Substitutions in a minibinder designed against a bacterial DUF4365 domain-containing protein

Target sequence: MPKMKWSELSPMQIGRYAEYYAKMEFTSYGYDVYTSEVDDHGVDFVARDVKTDIFYEIQVKSLRKGNYAFIPKKLMDCNDSKRLVCFLKFVDGRLPDVYVIPATAWQNLNEALLYRKYDKPGQSNKPEWGISCANKNLPLLEKYRAEKYLEQ

Starting binder sequence: MSRLFRELDRLIDDPDGEVVLEAFVVFAIKMPEKRYTPEFRKEAIAFLRKLPSRGRPRVARFLEEILARAENLSPEHRAKAEDLIRAIRSS

All structures and outcomes described here were computed rather than measured, so the effect of each sequence change is a prediction.

Candidate 1. The binder was changed from F to Y at position 27 and R to Q at position 35. The predicted effect was strongly negative, and the starting design was kept. In helix 2, F27 had rested against target Y21, M24, E25 and S28. Tyrosine kept these neighbors and added a hydrogen bond to the M24 backbone, while Q35, in a loop, retained arginine's contacts with target S28 and Y29 and added a hydrogen bond to S28. The contacts did not explain the loss.

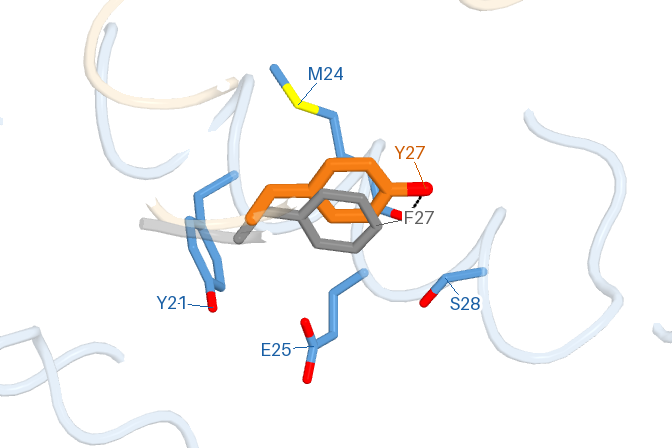
F to Y at binder position 27, with the old side chain in gray, the new one in orange and target Y21, M24, E25 and S28 in blue. Only one of the repeated predictions is pictured each time, with dashes for its possible hydrogen bonds; a bond that most other predictions lack is treated as absent in the text.

Candidate 2. The substitutions were E to H at position 22, A to L at 28 and N to D at 72. They were predicted to improve binding, and this became the best design so far. In helix 2, E22 had contacted only target M1, whereas histidine also reached target W6 and Y17, hydrogen-bonding to the latter. Loop residue D72 kept asparagine's hydrogen bond to the target L95 backbone and added a salt bridge with target R94. Position 28 stayed off the interface. Both the ring among aromatic neighbors and the new charge pair may have contributed.

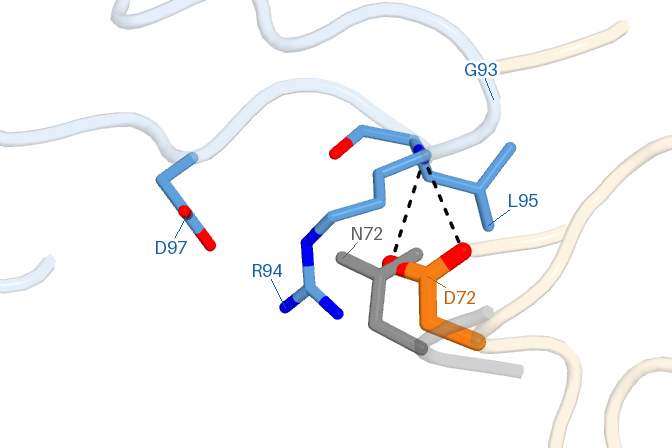
N to D at binder position 72, with target G93, R94, L95 and D97.

Candidate 3. Changing D to E at position 16 and V to I at 26 left predicted binding about the same, and candidate 2 remained the best design so far. The longer acid kept the loop's salt bridge with target R16 and gained a hydrogen bond to target Y20. In helix 2, isoleucine added target W6 to valine's contacts with Y21 and P96. The extra reach brought no evident benefit.

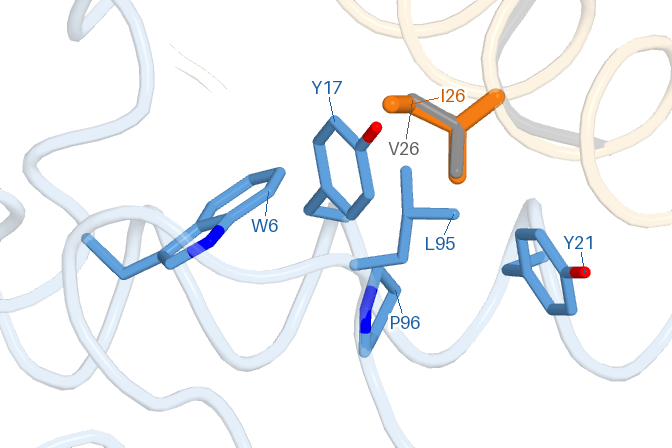
V to I at binder position 26, with target W6, Y17, Y21, L95 and P96.

Candidate 4. This candidate carried M to K at position 1, H to R at 22 and F to M at 27. It was computed to be unfavorable and was dropped. The binder's first residue lost contact with target S28. Arginine gave up histidine's contacts with target M1, W6 and Y17 and lay near target K3, where like charges may have repelled. M27 kept phenylalanine's neighbors, though without a rigid ring.

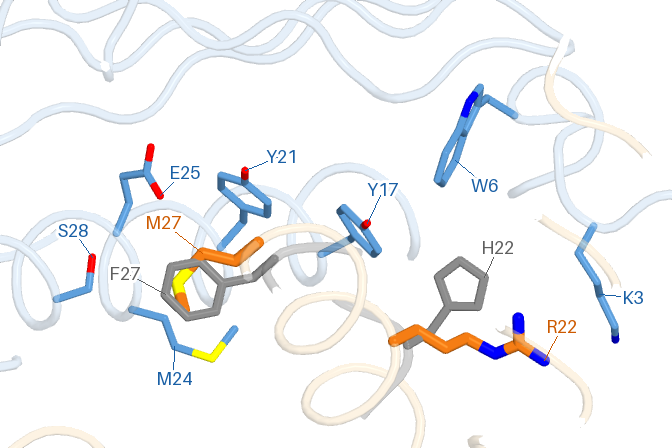
F to M at binder position 27 and H to R at 22, with target K3, W6, Y17, Y21, M24, E25 and S28.

Candidate 5. Substituting M to L at position 1, F to Y at 27 and I to M at 66 gave a predicted loss, so candidate 2 stood. Leucine lost the contact with target S28, while M66, in helix 4, met target L95 more fully than isoleucine had. Y27 now hydrogen-bonded to target S28. As tyrosine also appeared in candidate 1, its hydroxyl may have been a poor fit at this site despite finding partners.

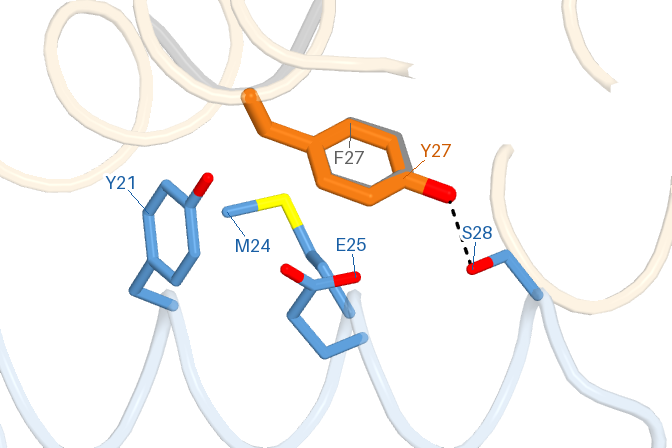
F to Y at binder position 27, with target Y21, M24, E25 and S28.

Candidate 6. The substitutions R to F at position 3, K to H at 34 and D to Q at 72 were computed to be roughly neutral and were not adopted. In helix 1, phenylalanine gave up a salt bridge with target D32. Loop residue H34 replaced lysine's salt bridge to target E151 with a hydrogen bond. Q72 only grazed target R94, losing both the salt bridge and the hydrogen bond to the target L95 backbone. These charge pairs appeared dispensable, unless other changes offset their removal.

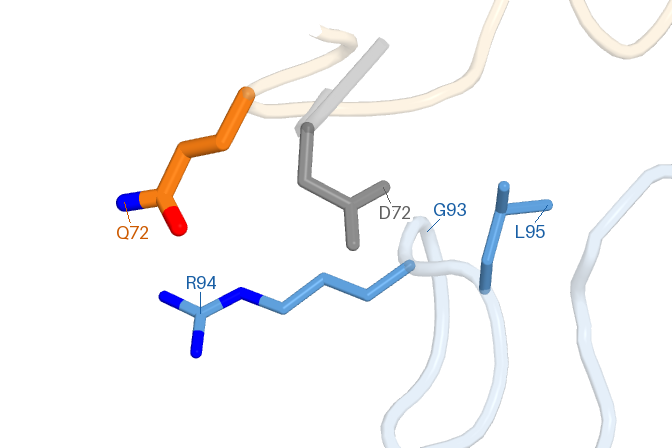
D to Q at binder position 72, with target G93, R94 and L95.

Candidate 7. With R to G at position 35 and E to H at 71, predicted binding was essentially unchanged, and candidate 2 was retained. Glycine removed the contact with target Y29 and a salt bridge with target E151, suggesting that R35 contributed little in this design. Loop position 71 kept its hydrogen bond to target G93, which joined the two backbones and so needed no particular side chain.

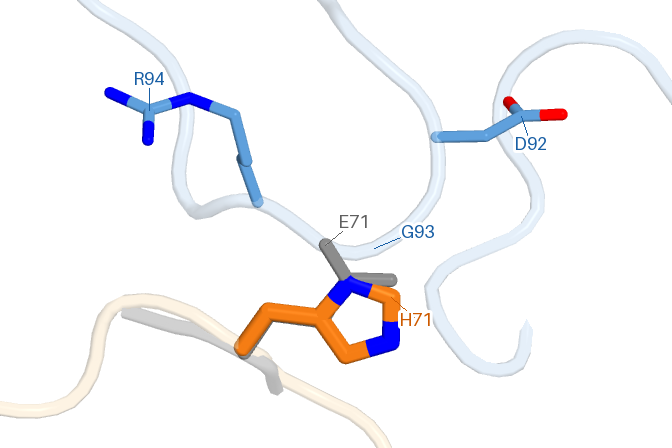
E to H at binder position 71, with target D92, G93 and R94.

Candidate 8. The binder was changed from M to I at position 1 and K to R at 30. The predicted effect was negligible, and neither was kept. Isoleucine lost the contact with target S28. In helix 2, K30 had lain against target L95 and hydrogen-bonded to the P96 backbone. Arginine preserved both interactions, reached target V98, hydrogen-bonded to Y21 and formed salt bridges with E25 and E147. The cost of removing water from these charged groups may have canceled the benefit of pairing them.

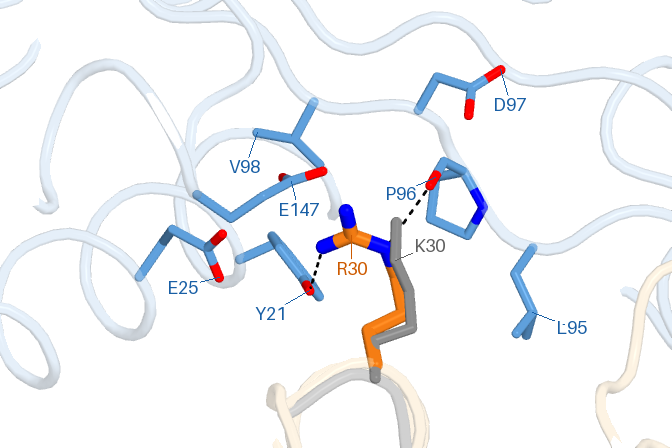
K to R at binder position 30, with target Y21, E25, L95, P96, D97, V98 and E147.

Candidate 9. Substituting H to V at position 22 and P to Y at 32 was predicted to impair binding greatly, leaving candidate 2 in place. Valine touched target M1, P2 and Y17 but lost W6 and the hydrogen bond to Y17. Y32 lay against target Y29 and E151, where proline had only brushed Y29. The loss could have reflected the missing histidine, a loop loosened by the removal of proline, or both.

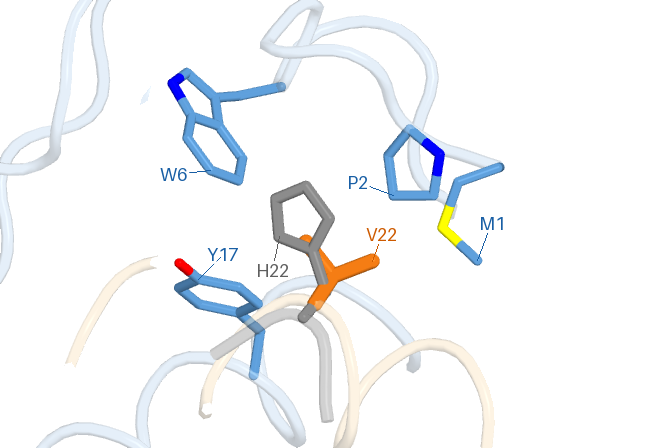
H to V at binder position 22, with target M1, P2, W6 and Y17.

Candidate 10. The substitutions were E to I at position 18, V to I at 26 and R to M at 35. They made little predicted difference and were set aside. In helix 2, I18 made fuller contact with target M1, and I26 again reached target W6. M35 touched target S28 and Y29 but lacked arginine's salt bridge with E151. As in candidate 3, enlarging position 26 came with no clear advantage.

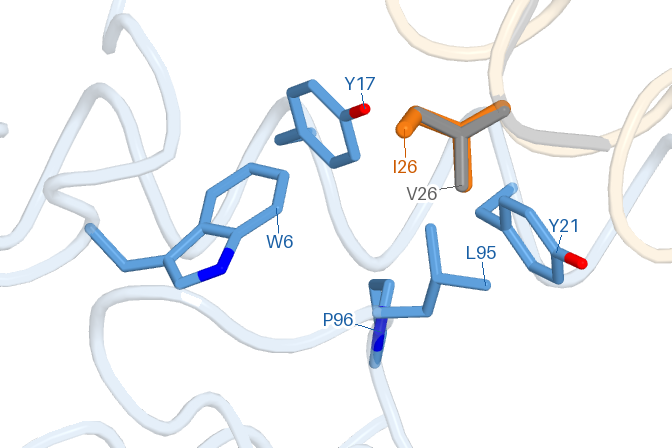
V to I at binder position 26, with target W6, Y17, Y21, L95 and P96.

Candidate 11. Changing H to L at position 22, V to A at 26 and K to M at 30 had a negative predicted effect, and candidate 2 remained the best design so far. Leucine kept contact with target M1, W6 and Y17 but could not hydrogen-bond to Y17. Alanine lost valine's close fit against target Y21 and P96, and methionine lost the hydrogen bond to the P96 backbone. Any of these changes could have weakened the hold of helix 2.

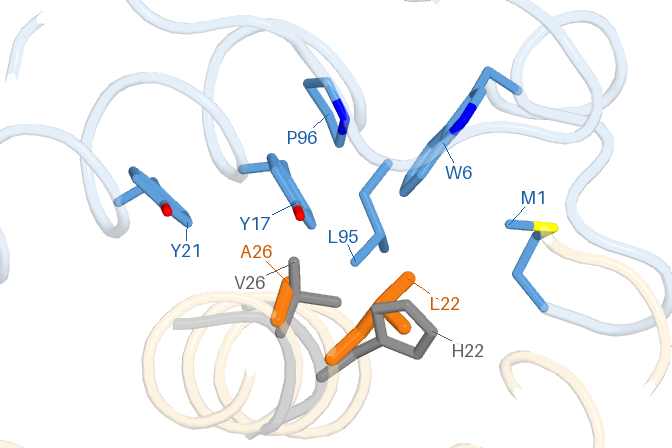
H to L at binder position 22 and V to A at 26, with target M1, W6, Y17, Y21, L95 and P96.

Candidate 12. The substitutions L to V at position 8 and K to H at 34 gave a predicted gain, and this became the best design so far. In helix 1, valine settled against target M24, which leucine had only skimmed. H34 again exchanged a salt bridge with target E151 for a hydrogen bond. Elsewhere, binder D16 gained a hydrogen bond to target Y20, and binder E18 and V19 met target M1. The smaller V8 may have seated the helices better, although its effect was not isolated.

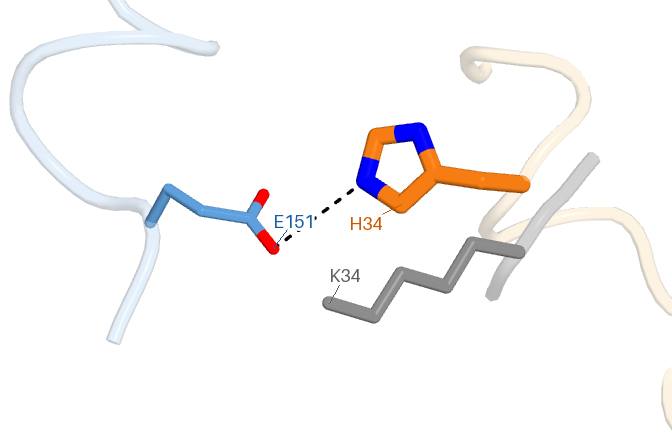
K to H at binder position 34, with target E151.

Candidate 13. This candidate carried E to S at position 7, E to F at 65 and L to F at 73. It was predicted to impair binding, so candidate 12 was kept. Serine lost marginal contacts with target T27 and V33. In helix 4, F65 still touched target K3 but offered no opposite charge, while F73 pressed against target L95. Binder V8 lost target M24, and binder D72 lost its salt bridge with target R94, suggesting that the new rings may have shifted the interface.

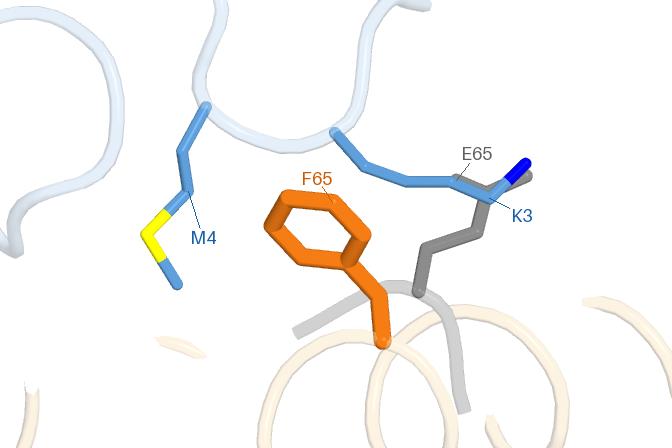
E to F at binder position 65, with target K3 and M4.

Candidate 14. The substitutions I to L at position 12, V to L at 19 and E to D at 65 were computed to be favorable, making this the best design so far. In helix 2, L19 kept valine's contacts with target M1, Y17 and Y20 and extended to Q13. Position 12 stayed clear of the target, and the shorter D65 drew back from target K3. Binder R3 also gained contact with target G30 and V50. Better filling at position 19 was a plausible cause, as was leucine's greater preference for helices.

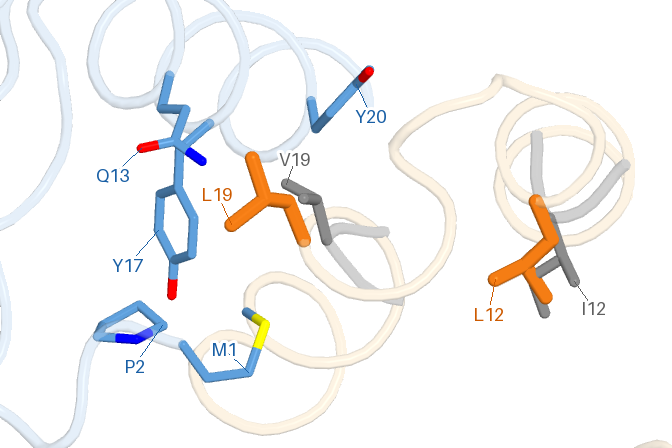
V to L at binder position 19 and I to L at 12, with target M1, P2, Q13, Y17 and Y20.

Candidate 15. Changing V to I at position 20, H to E at 22 and R to K at 69 produced a predicted loss, and candidate 14 stood. I20 kept the contact with target Y20, while K69, in helix 4, largely withdrew from target K3 and M4. Glutamate touched only target M1, abandoning histidine's contacts with P2, W6 and Y17. This reversed a substitution from candidate 2 and again pointed to the value of H22.

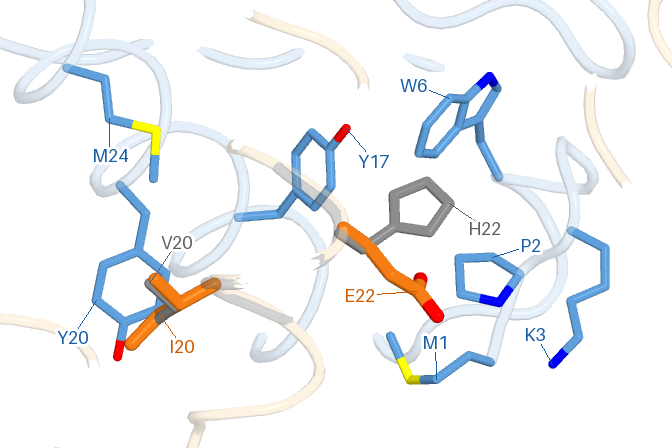
H to E at binder position 22 and V to I at 20, with target M1, P2, K3, W6, Y17, Y20 and M24.

Candidate 16. The substitutions were E to Q at position 7, F to M at 27 and R to P at 69. The predicted effect was negative, and they were not kept. Q7 gained hydrogen bonds to target T27 and the K23 backbone, but M27 lost contact with target E25. Proline removed the contacts with target K3 and M4 and may have distorted the end of helix 4.

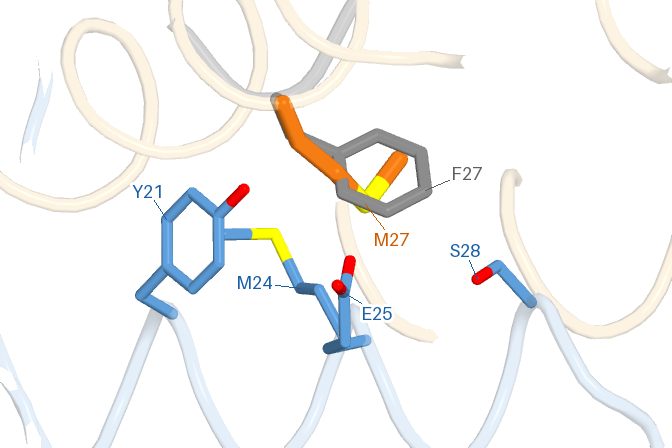
F to M at binder position 27, with target Y21, M24, E25 and S28.

Candidate 14 was the best design overall and was predicted to bind far better than the starting design, with a confidently modeled interface. It combined the substitutions of candidates 2, 12 and 14.

Final binder sequence: MSRLFREVDRLLDDPDGELVLHAFVVFLIKMPEHRYTPEFRKEAIAFLRKLPSRGRPRVARFLEDILARAEDLSPEHRAKAEDLIRAIRSS

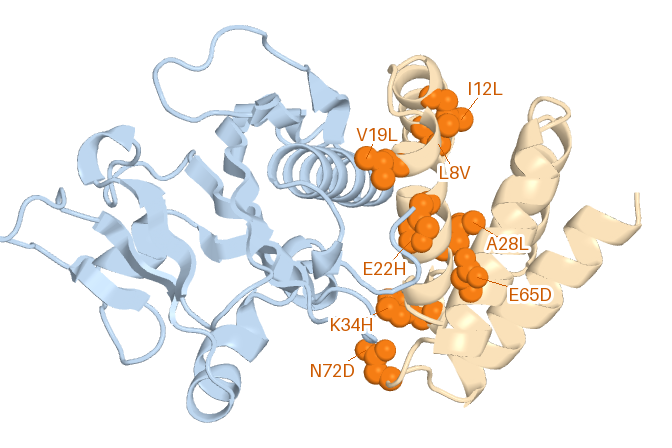
The final complex, with the target in pale blue, the binder in pale orange and side chains that differ from the start as orange spheres.

The predictions favored a binder whose helix 2 covered target Y17, Y20, Y21 and M24 with nonpolar side chains, supported by L4, V8 and L11 from helix 1. The best design had leucine at position 19, valine or a similar residue sufficed at 26, and the clearest preferences were histidine at 22 and phenylalanine at 27. H22 offered both a ring beside target W6 and a hydrogen bond to Y17. Every candidate that replaced either H22 or F27 was computed to be unfavorable, although each also carried other substitutions.

Around this core, the predictions were compatible with lysine or arginine at binder position 30 for bonding to the target P96 backbone, an acid at 16 facing target R16, and histidine at 34 beside target E151. Positions 3, 35, 71 and 72 appeared more tolerant. The predictions argued for avoiding arginine, glutamate, valine or leucine at 22 and tyrosine or methionine at 27. Less firmly, they discouraged alanine at 26, methionine at 30, proline at 69 and aromatic residues at 32, 65 and 73. Extra hydrogen bonds and salt bridges did not reliably improve predicted binding.